# Side-chain substitutions in a minibinder against a DUF4314 domain-containing protein

The starting design was a 67-residue helical minibinder that lay with its second and fourth helices against a DUF4314 domain-containing protein from Bacillaceae. All structures and outcomes described here came from computation, and none from experiment.

Target sequence: MTLTEAEQPTSHTVVNKKIIENIQRLYKKGLQVELLNINDKSINIPVGTKAEVVGTDDQGRIFVKLPTNRIISLHFGQDQFKLGG

Starting binder: SSPRVARLVRRMRAVPPHRVAVVLLADSDREGFSKREIREAAEQAKRRVANEPHLVKFIDNYLAELN

Computed backbone of the complex, before any changes:
Amino acid sequence: MTLTEAEQPTSHTVVNKKIIENIQRLYKKGLQVELLNINDKSINIPVGTKAEVVGTDDQGRIFVKLPTNRIISLHFGQDQFKLGG
Amino acid sequence: SSPRVARLVRRMRAVPPHRVAVVLLADSDREGFSKREIREAAEQAKRRVANEPHLVKFIDNYLAELN
């Protein structure tokens, strides 16, 4: 068995896990966010769209519900959004 | 402060606010910053994102985990 996770621990691996845990602590279900710039252009939503956090996952994705009840995922540090409804 | 802290602070000032914390953590880990250096860079990062309370809290949560 390889020690893949620990064979040559990199700063990216440790930082990623701490970042994910921190995201999960900050983006609790019910939190309101304003969407400013979403990298996935197929979503095609207006700047300033309000959304509600419905959860997070173990990869650090933040799931939000749009006013249309559609659920999309946000990526911390890539997608631009802020607190505020 | 050390030259690598100064370089990181300049880089954090050059990115949009939503990217600041990721840059802080990734670059400080890659360069092997001491806890003192991380705290110094993080204080500048918080100034950069002061108007975004969730980003300030993100940085503070990480600092609390450093011990």
């Amino acid at each position: 068995m390889t020690l893949t996770e620990a064979e040559q621990p990199t700063s990216h691996t440790v930082v990623n896990k701490k970042i994910i845990e921190n995201i999960q602590r900050l983006y609790k279900k019910g939190l309101q966010v304003e969407l400013l710039n979403i990298n996935d252009k197929s979503i095609n939503i207006p700047v300033g769209t309000k959304a509600e956090v419905v959860g997070t996952d173990d990869q650090g994705r933040i799931f939000v519900k749009l006013p249309t009840n559609r659920i999309i995922s946000l990526h911390f540090g890539q997608d631009q959004f802020k607190l505020g409804g | 402060s050390s030259p690598r802290v100064a370089r990181l602070v300049r880089r954090m000032r050059a990115v949009p606010p939503h990217r600041v914390a990721v840059v802080l953590l990734a670059d400080s880990d890659r360069e092997g910053f001491s806890k003192r250096e991380i705290r110094e860079a993080a204080e500048q990062a918080k100034r950069r994102v002061a108007n975004e309370p969730h980003l300030v809290k993100f940085i503070d949560n990480y600092l609390a985990e450093l011990n």

On the binder's helix 2, His18, Arg19 and Val22 faced the target's Phe76–Gln80 stretch, a loop running into a strand, while Leu25 touched target Ile19. On helix 4, Lys57, Phe58 and Asn61 met the target helix carrying Ile19, Asn22 and Leu26. Nearby, the binder's His54 rested on target Leu83, and its Leu55 on target Phe76.

Each mutant was made from the best design so far, called the reference, and compared with it. Substituted positions always belong to the binder.

## Leucine in place of Val22

Val22, on helix 2, packed against target Phe76. With leucine in place, the target was predicted to be engaged about as well as by the reference, which was retained. The longer side chain also reached target Ile19 and Gly77, but the binder's His18 and Arg19 lost their contacts with that glycine. The gains and losses may have cancelled.

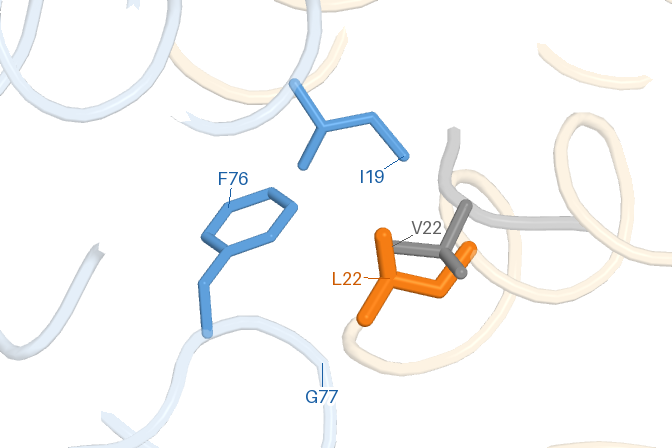
Leucine in place of Val22 beside target Ile19, Phe76 and Gly77, with the old side chain gray, the new one orange and target residues blue. These views use one predicted model apiece and draw its polar contacts as dashes; the description keeps to bonds found in a majority of the models.

## Lysine in place of His18

His18, also on helix 2, lay against target Gly77 and Gln80. With lysine there, the binder appeared in the model to underperform the reference. The mutant could not be placed reliably on the target. A flexible, charged chain may be a poor replacement for a flat ring on this surface.

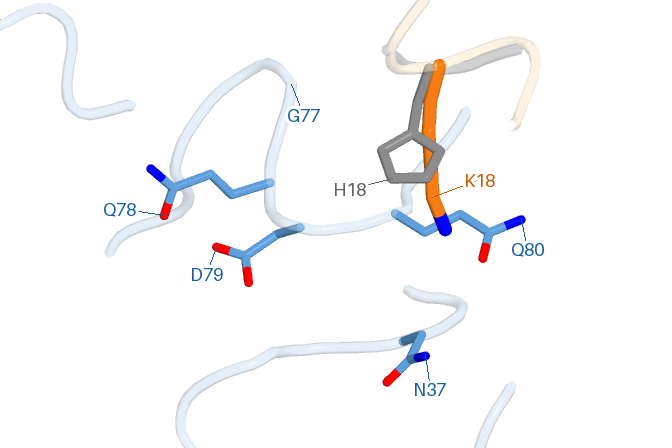
Lysine in place of His18, overlaid on the reference pose near target Gly77 and Gln80.

## Alanine in place of Phe58

Phe58, on helix 4, sat among target Ile19, Asn22, Leu26 and Phe76, and its backbone hydrogen-bonded to that asparagine. The predicted effect of alanine on binding, judged against the reference, was a reduction. No dependable pose emerged, probably because a methyl group left this largely hydrophobic patch unfilled.

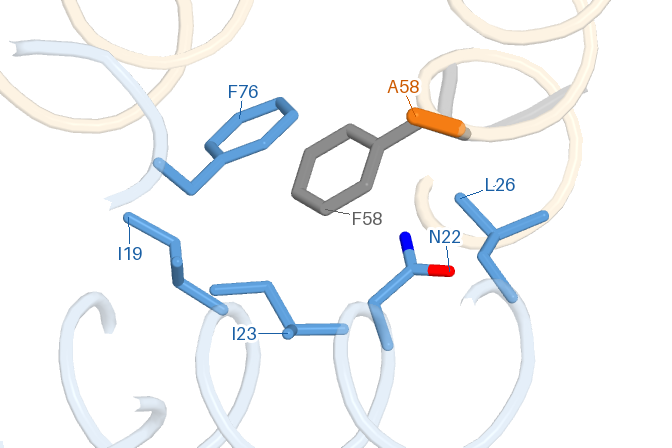
Alanine in place of Phe58, overlaid on the reference pose among target Ile19, Asn22, Leu26 and Phe76.

## Alanine in place of Arg19

Arg19, on helix 2, hydrogen-bonded to the backbone of target Gly77. With alanine in place, modelled engagement of the target was worse than for the reference. The binder's position became uncertain. Alanine's side chain cannot form hydrogen bonds, so it may have cost the binder a tie to the loop.

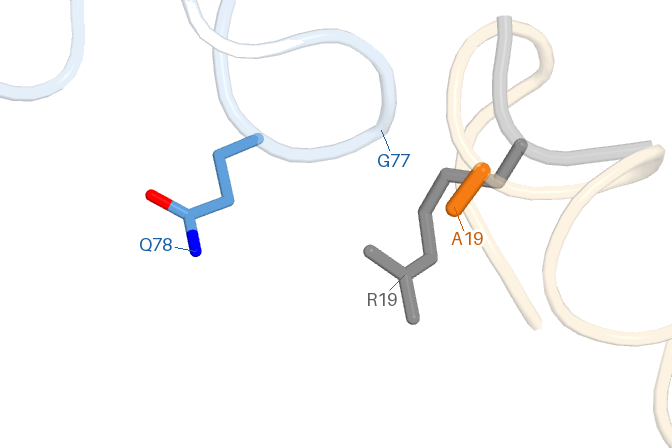
Alanine in place of Arg19, near target Gly77 and Gln78.

## Tyrosine in place of His18

Here tyrosine replaced the histidine that touched target Gly77 and Gln80. The binder was predicted to outbind the reference, and this mutant took over that role. Tyr18 kept the old contacts and added target Gln78 and Asp79. A larger aromatic ring plausibly covered more of the loop and adjoining strand.

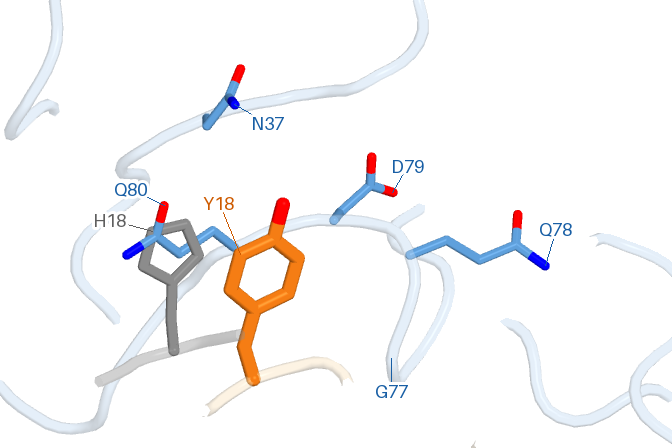
Tyrosine in place of His18, alongside target Gly77, Gln78, Asp79 and Gln80.

## Tyrosine in place of Asn61

Asn61, on helix 4, packed against target Asn22 and hydrogen-bonded to it. The computed effect of tyrosine was a reduction in binding, so the reference kept asparagine. The ring lay on target Arg25 and Leu26 instead of Asn22. That packing apparently did not repay the loss of a well-matched polar partner.

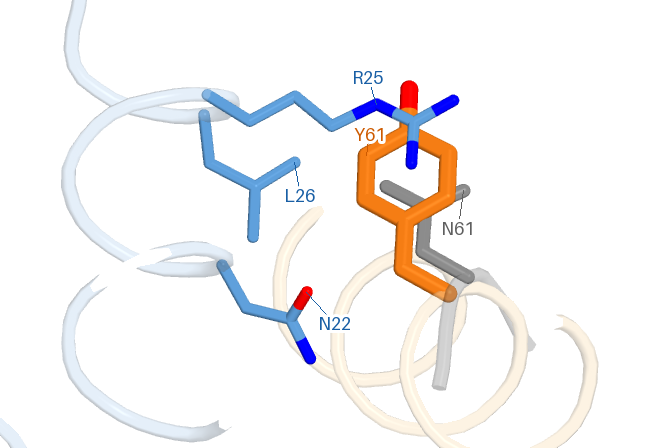
Tyrosine in place of Asn61, beside target Asn22, Arg25 and Leu26.

## Histidine in place of Phe58

Phe58 still lay among target Ile19, Asn22, Leu26 and Phe76. With histidine in place, the target was predicted to be engaged far worse than by the reference. The model found no convincing arrangement for the pair. Histidine is aromatic but smaller and more polar, which probably suited these mostly nonpolar neighbors badly.

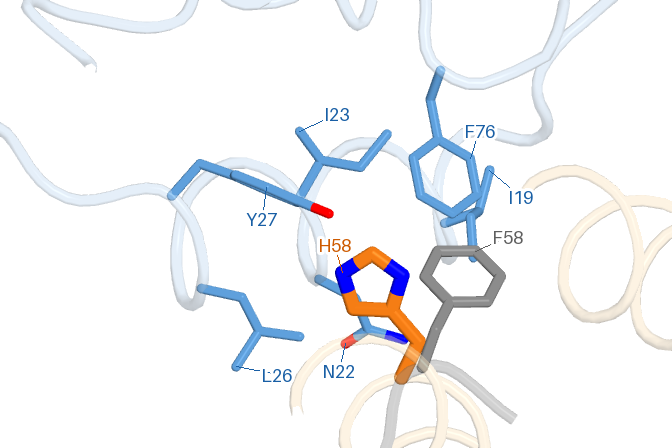
Histidine in place of Phe58, among target Ile19, Asn22, Leu26 and Phe76.

## Valine in place of Leu25

Leu25, on helix 2, packed against target Ile19. With valine there, the binder appeared in the model to outbind the reference by a wide margin, and the mutant became the new reference.

Val25 still touched target Ile19, but the binder shifted as a whole. Its Asp29 now hydrogen-bonded to target Asn16 and met target Lys18, and its Arg19 packed against target Gly77, while Tyr18 lost touch with target Asp79. The shorter side chain may have let the helix settle into a better position, with the benefit arising at other residues.

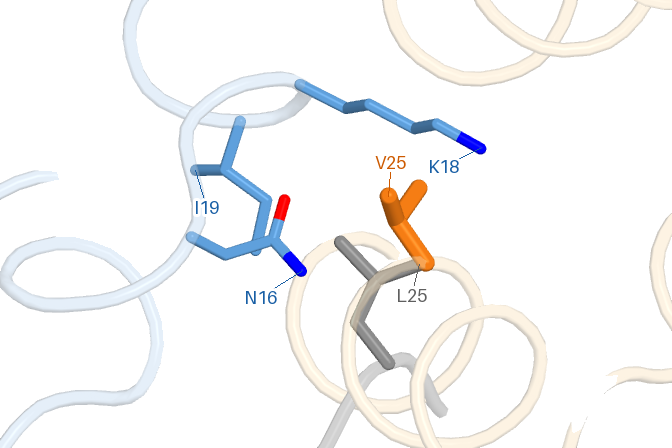
Valine in place of Leu25, near target Asn16, Lys18 and Ile19.

## Leucine in place of Phe58

In the shifted pose, Phe58 retained its contacts with target Ile19, Asn22, Leu26 and Phe76. The predicted effect of leucine, judged against the reference, was a large reduction in binding. The mutant had no trustworthy pose. Together with the alanine and histidine results, this suggested that the site needed a large, flat, nonpolar ring, and that hydrophobicity alone was insufficient.

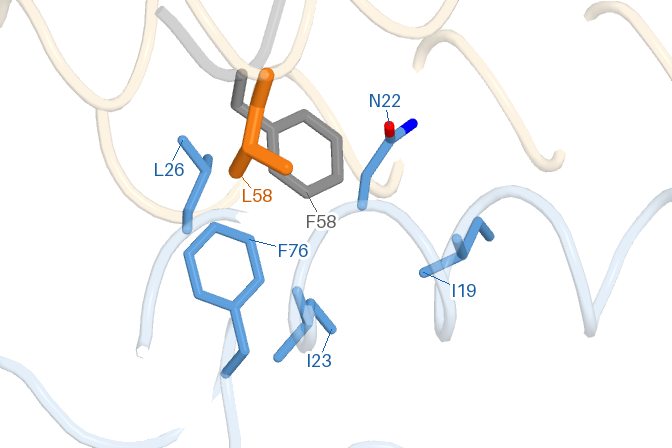
Leucine in place of Phe58, among target Ile19, Asn22, Leu26 and Phe76.

## Glutamate in place of Asp29

Asp29, on helix 2, hydrogen-bonded to target Asn16 and both packed against and formed a salt bridge with target Lys18. With glutamate in place, computed engagement of the target was worse than for the reference.

The hydrogen bond and salt bridge survived, and the binder's Tyr18 regained target Asp79, but the packing on the lysine disappeared. The longer, more flexible side chain may have fitted less snugly, although the contacts explained the decline only in part.

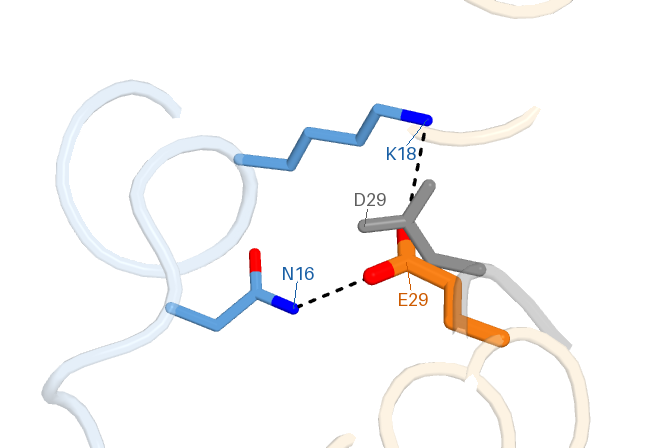
Glutamate in place of Asp29, facing target Asn16 and Lys18.

## Phenylalanine in place of His54 and glutamine in place of Phe58

Both positions were on helix 4, where His54 rested on target Lys82 and Leu83, and Phe58 on target Ile19, Asn22, Leu26 and Phe76. With both substitutions, the binder was predicted to fall far short of the reference. Its placement could not be resolved. Losing the ring at 58 was a plausible cause given the earlier mutants, but the two effects could not be separated.

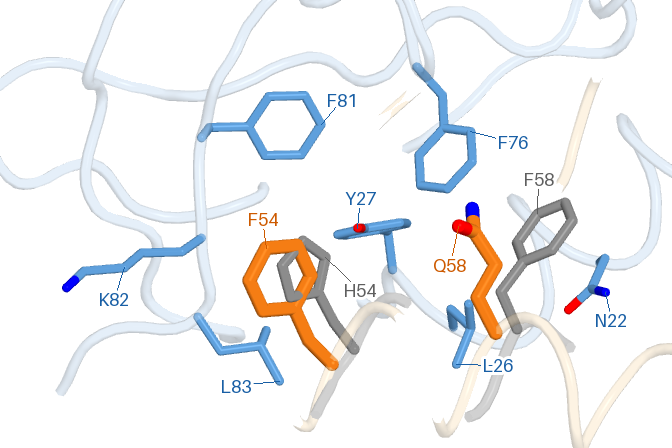
Phenylalanine in place of His54 and glutamine in place of Phe58, overlaid on the reference pose near target Asn22, Leu26, Phe76, Lys82 and Leu83.

## Phenylalanine in place of Leu55

Leu55, on helix 4, packed against target Phe76. The modelled effect of phenylalanine on binding was roughly neutral, and leucine stayed. The ring touched the same partner and found no others, suggesting that either hydrophobic side chain could do this job.

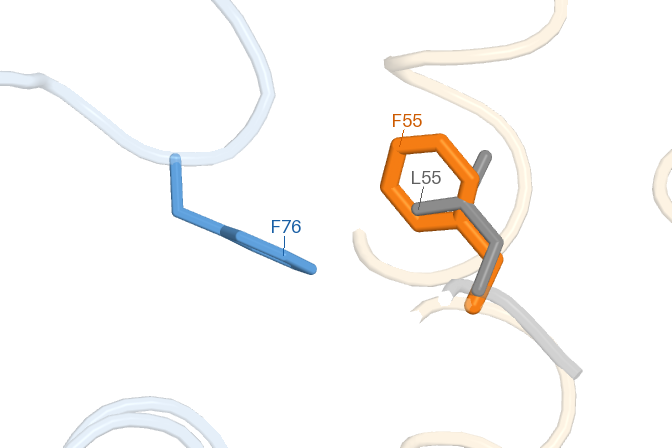
Phenylalanine in place of Leu55, next to target Phe76.

## Histidine in place of Tyr18 and asparagine in place of Arg19

Tyr18 lay against target Gly77, Gln78 and Gln80, while Arg19 packed on the glycine and hydrogen-bonded to its backbone. With histidine and asparagine in place, the target was predicted to be engaged far worse than by the reference.

His18 touched target Gln78 and Gln80 and hydrogen-bonded to the Gln78 backbone, but Asn19 only grazed target Gly77 and Gln78. Both the smaller ring and the missing bond to the glycine may have contributed.

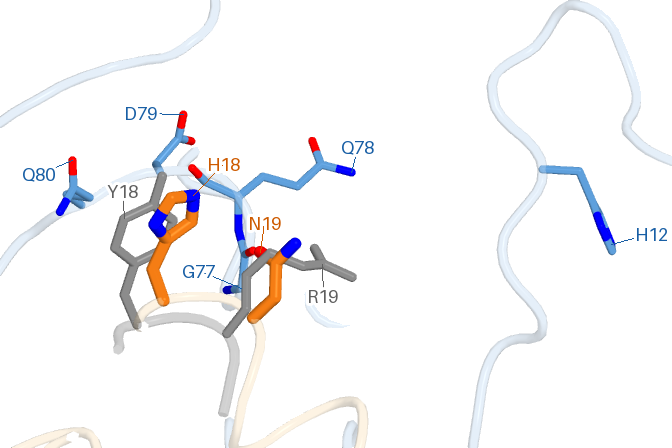
Histidine in place of Tyr18 and asparagine in place of Arg19, near target Gly77, Gln78 and Gln80.

## Tyrosine in place of Arg19

This mutant changed only the arginine bonded to the backbone of target Gly77. With tyrosine there, the binder appeared in the model to underperform the reference badly. The ring packed on target His12 and Gly77 without making the hydrogen bond, and the binder's Tyr18 lost target Gln78. As with alanine, the absent bond was a likely factor, and bulk may also have disturbed the neighboring ring.

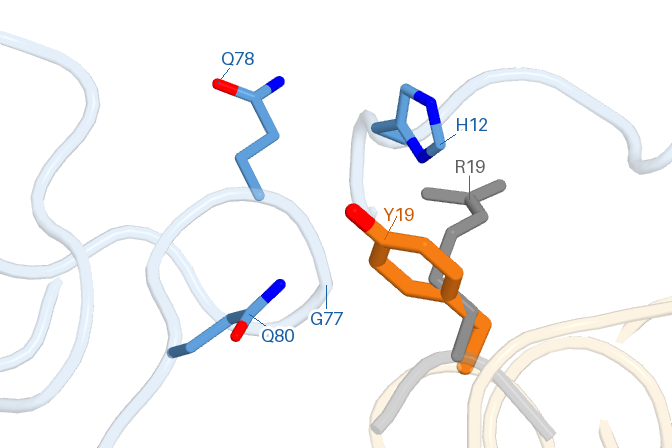
Tyrosine in place of Arg19, near target His12, Gly77 and Gln78.

## Serine in place of Arg19 and proline in place of Ala21

Arg19 packed on and hydrogen-bonded to target Gly77, whereas Ala21, also on helix 2, had no consistent contact with the target. The predicted effect of the pair on binding was an improvement, and both were carried into a new reference.

Ser19 preserved the bond to the glycine backbone, and Pro21 packed against target Phe76. The binder's Tyr18 exchanged target Gly77 for Asp79. A small polar residue apparently sufficed for the bond, while proline, often tolerated near the start of a helix, added a nonpolar contact. Neither was tested alone, so the credit belonged to the pair.

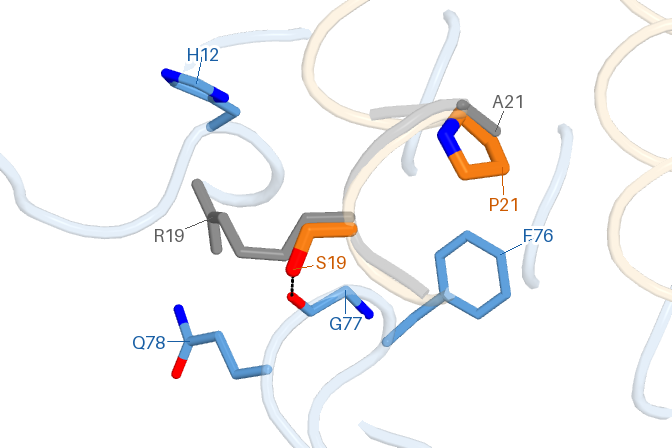
Serine in place of Arg19 and proline in place of Ala21, beside target Phe76 and Gly77.

## Lysine in place of Tyr62

Tyr62, on helix 4, only brushed target Lys18 and Asn22. With lysine in place, modelled engagement of the target was far worse than for the reference. No reliable pose was found, and such light contacts did not explain so large a loss. Tyrosine may have supported the binder's own fold, or the new charge may have been repelled by target Lys18.

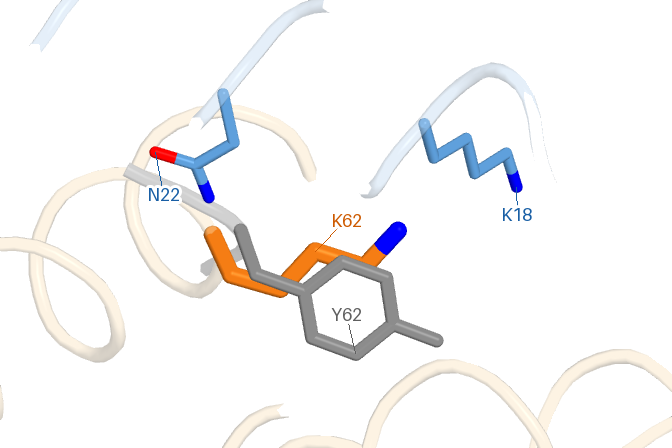
Lysine in place of Tyr62, overlaid on the reference pose near target Lys18 and Asn22.

## Histidine in place of Tyr18 and arginine in place of Ser19

Tyr18 now covered target Gln78, Asp79 and Gln80, and Ser19 hydrogen-bonded to the backbone of target Gly77. With the starting residues restored at both positions, the binder was predicted to underperform the reference.

Arg19 kept that bond and packed on the glycine. His18 touched target Gly77, Gln78 and Gln80 and bonded to the Gln78 backbone, but missed Asp79. The decline was consistent with the earlier preference for tyrosine, though arginine's share was unknown.

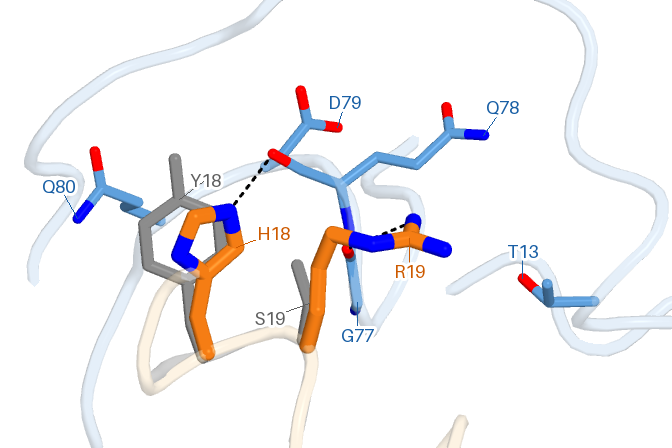
Histidine in place of Tyr18 and arginine in place of Ser19, alongside target Gly77, Gln78, Asp79 and Gln80.

## Arginine in place of Tyr18

Here arginine replaced the ring lying on target Gln78, Asp79 and Gln80. Its computed effect on binding, judged against the reference, was a reduction, so tyrosine remained. Arg18 packed on target Gly77, Gln78 and Gln80 and hydrogen-bonded to the Gln78 backbone, but formed no salt bridge with Asp79. As with lysine, a flexible cation seemed less suitable than an aromatic ring.

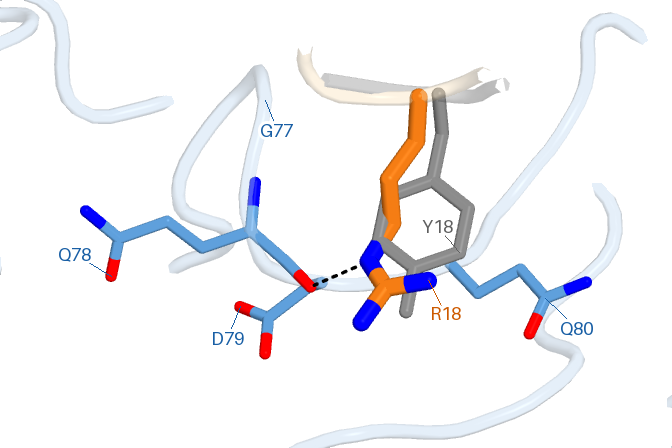
Arginine in place of Tyr18, alongside target Gly77, Gln78, Asp79 and Gln80.

## The final design and what the target wants

The best design overall carried tyrosine in place of His18, serine in place of Arg19, proline in place of Ala21 and valine in place of Leu25. It was predicted to bind far better than the starting design, with a confidently modelled interface.

Final binder: SSPRVARLVRRMRAVPPYSVPVVLVADSDREGFSKREIREAAEQAKRRVANEPHLVKFIDNYLAELN

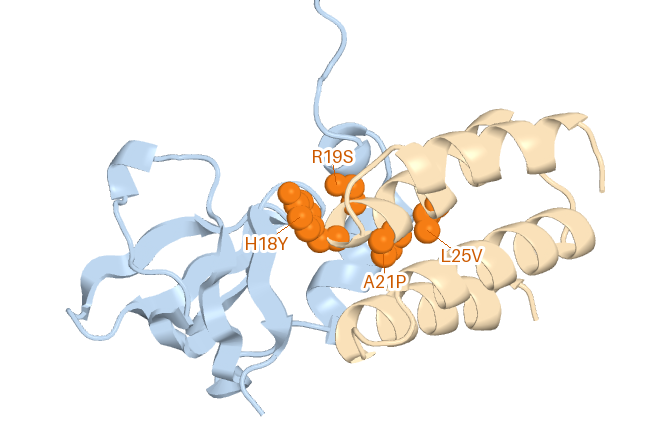
The final complex, with the target pale blue, the binder pale orange and the side chains that differ from the start as orange spheres.

The predictions favored a hydrophobic center, with the binder's Phe58 set among target Ile19, Leu26 and Phe76. Around it, the binder's Pro21, Val22 and Leu55 covered target Phe76, and Lys57 lay on target Leu26. Valine was strongly preferred to leucine at binder position 25, against target Ile19, while somewhat larger hydrophobic residues at 22 and 55 made little difference.

Along the target's loop and strand, the predictions favored tyrosine at binder position 18 and a residue at 19 that hydrogen-bonded to the Gly77 backbone, either arginine or, best of all, serine paired with Pro21. At the target's helix, they favored short polar side chains: the binder's Asp29 for target Asn16 and Lys18, and its Asn61 for target Asn22. A salt bridge from the binder's Glu65 to target Arg25 also featured in the final model but was never tested.

On these predictions, a design should avoid smaller or more polar replacements for the binder's Phe58, long cations at 18, residues at 19 that give up the backbone bond, glutamate at 29, tyrosine at 61 and lysine at 62.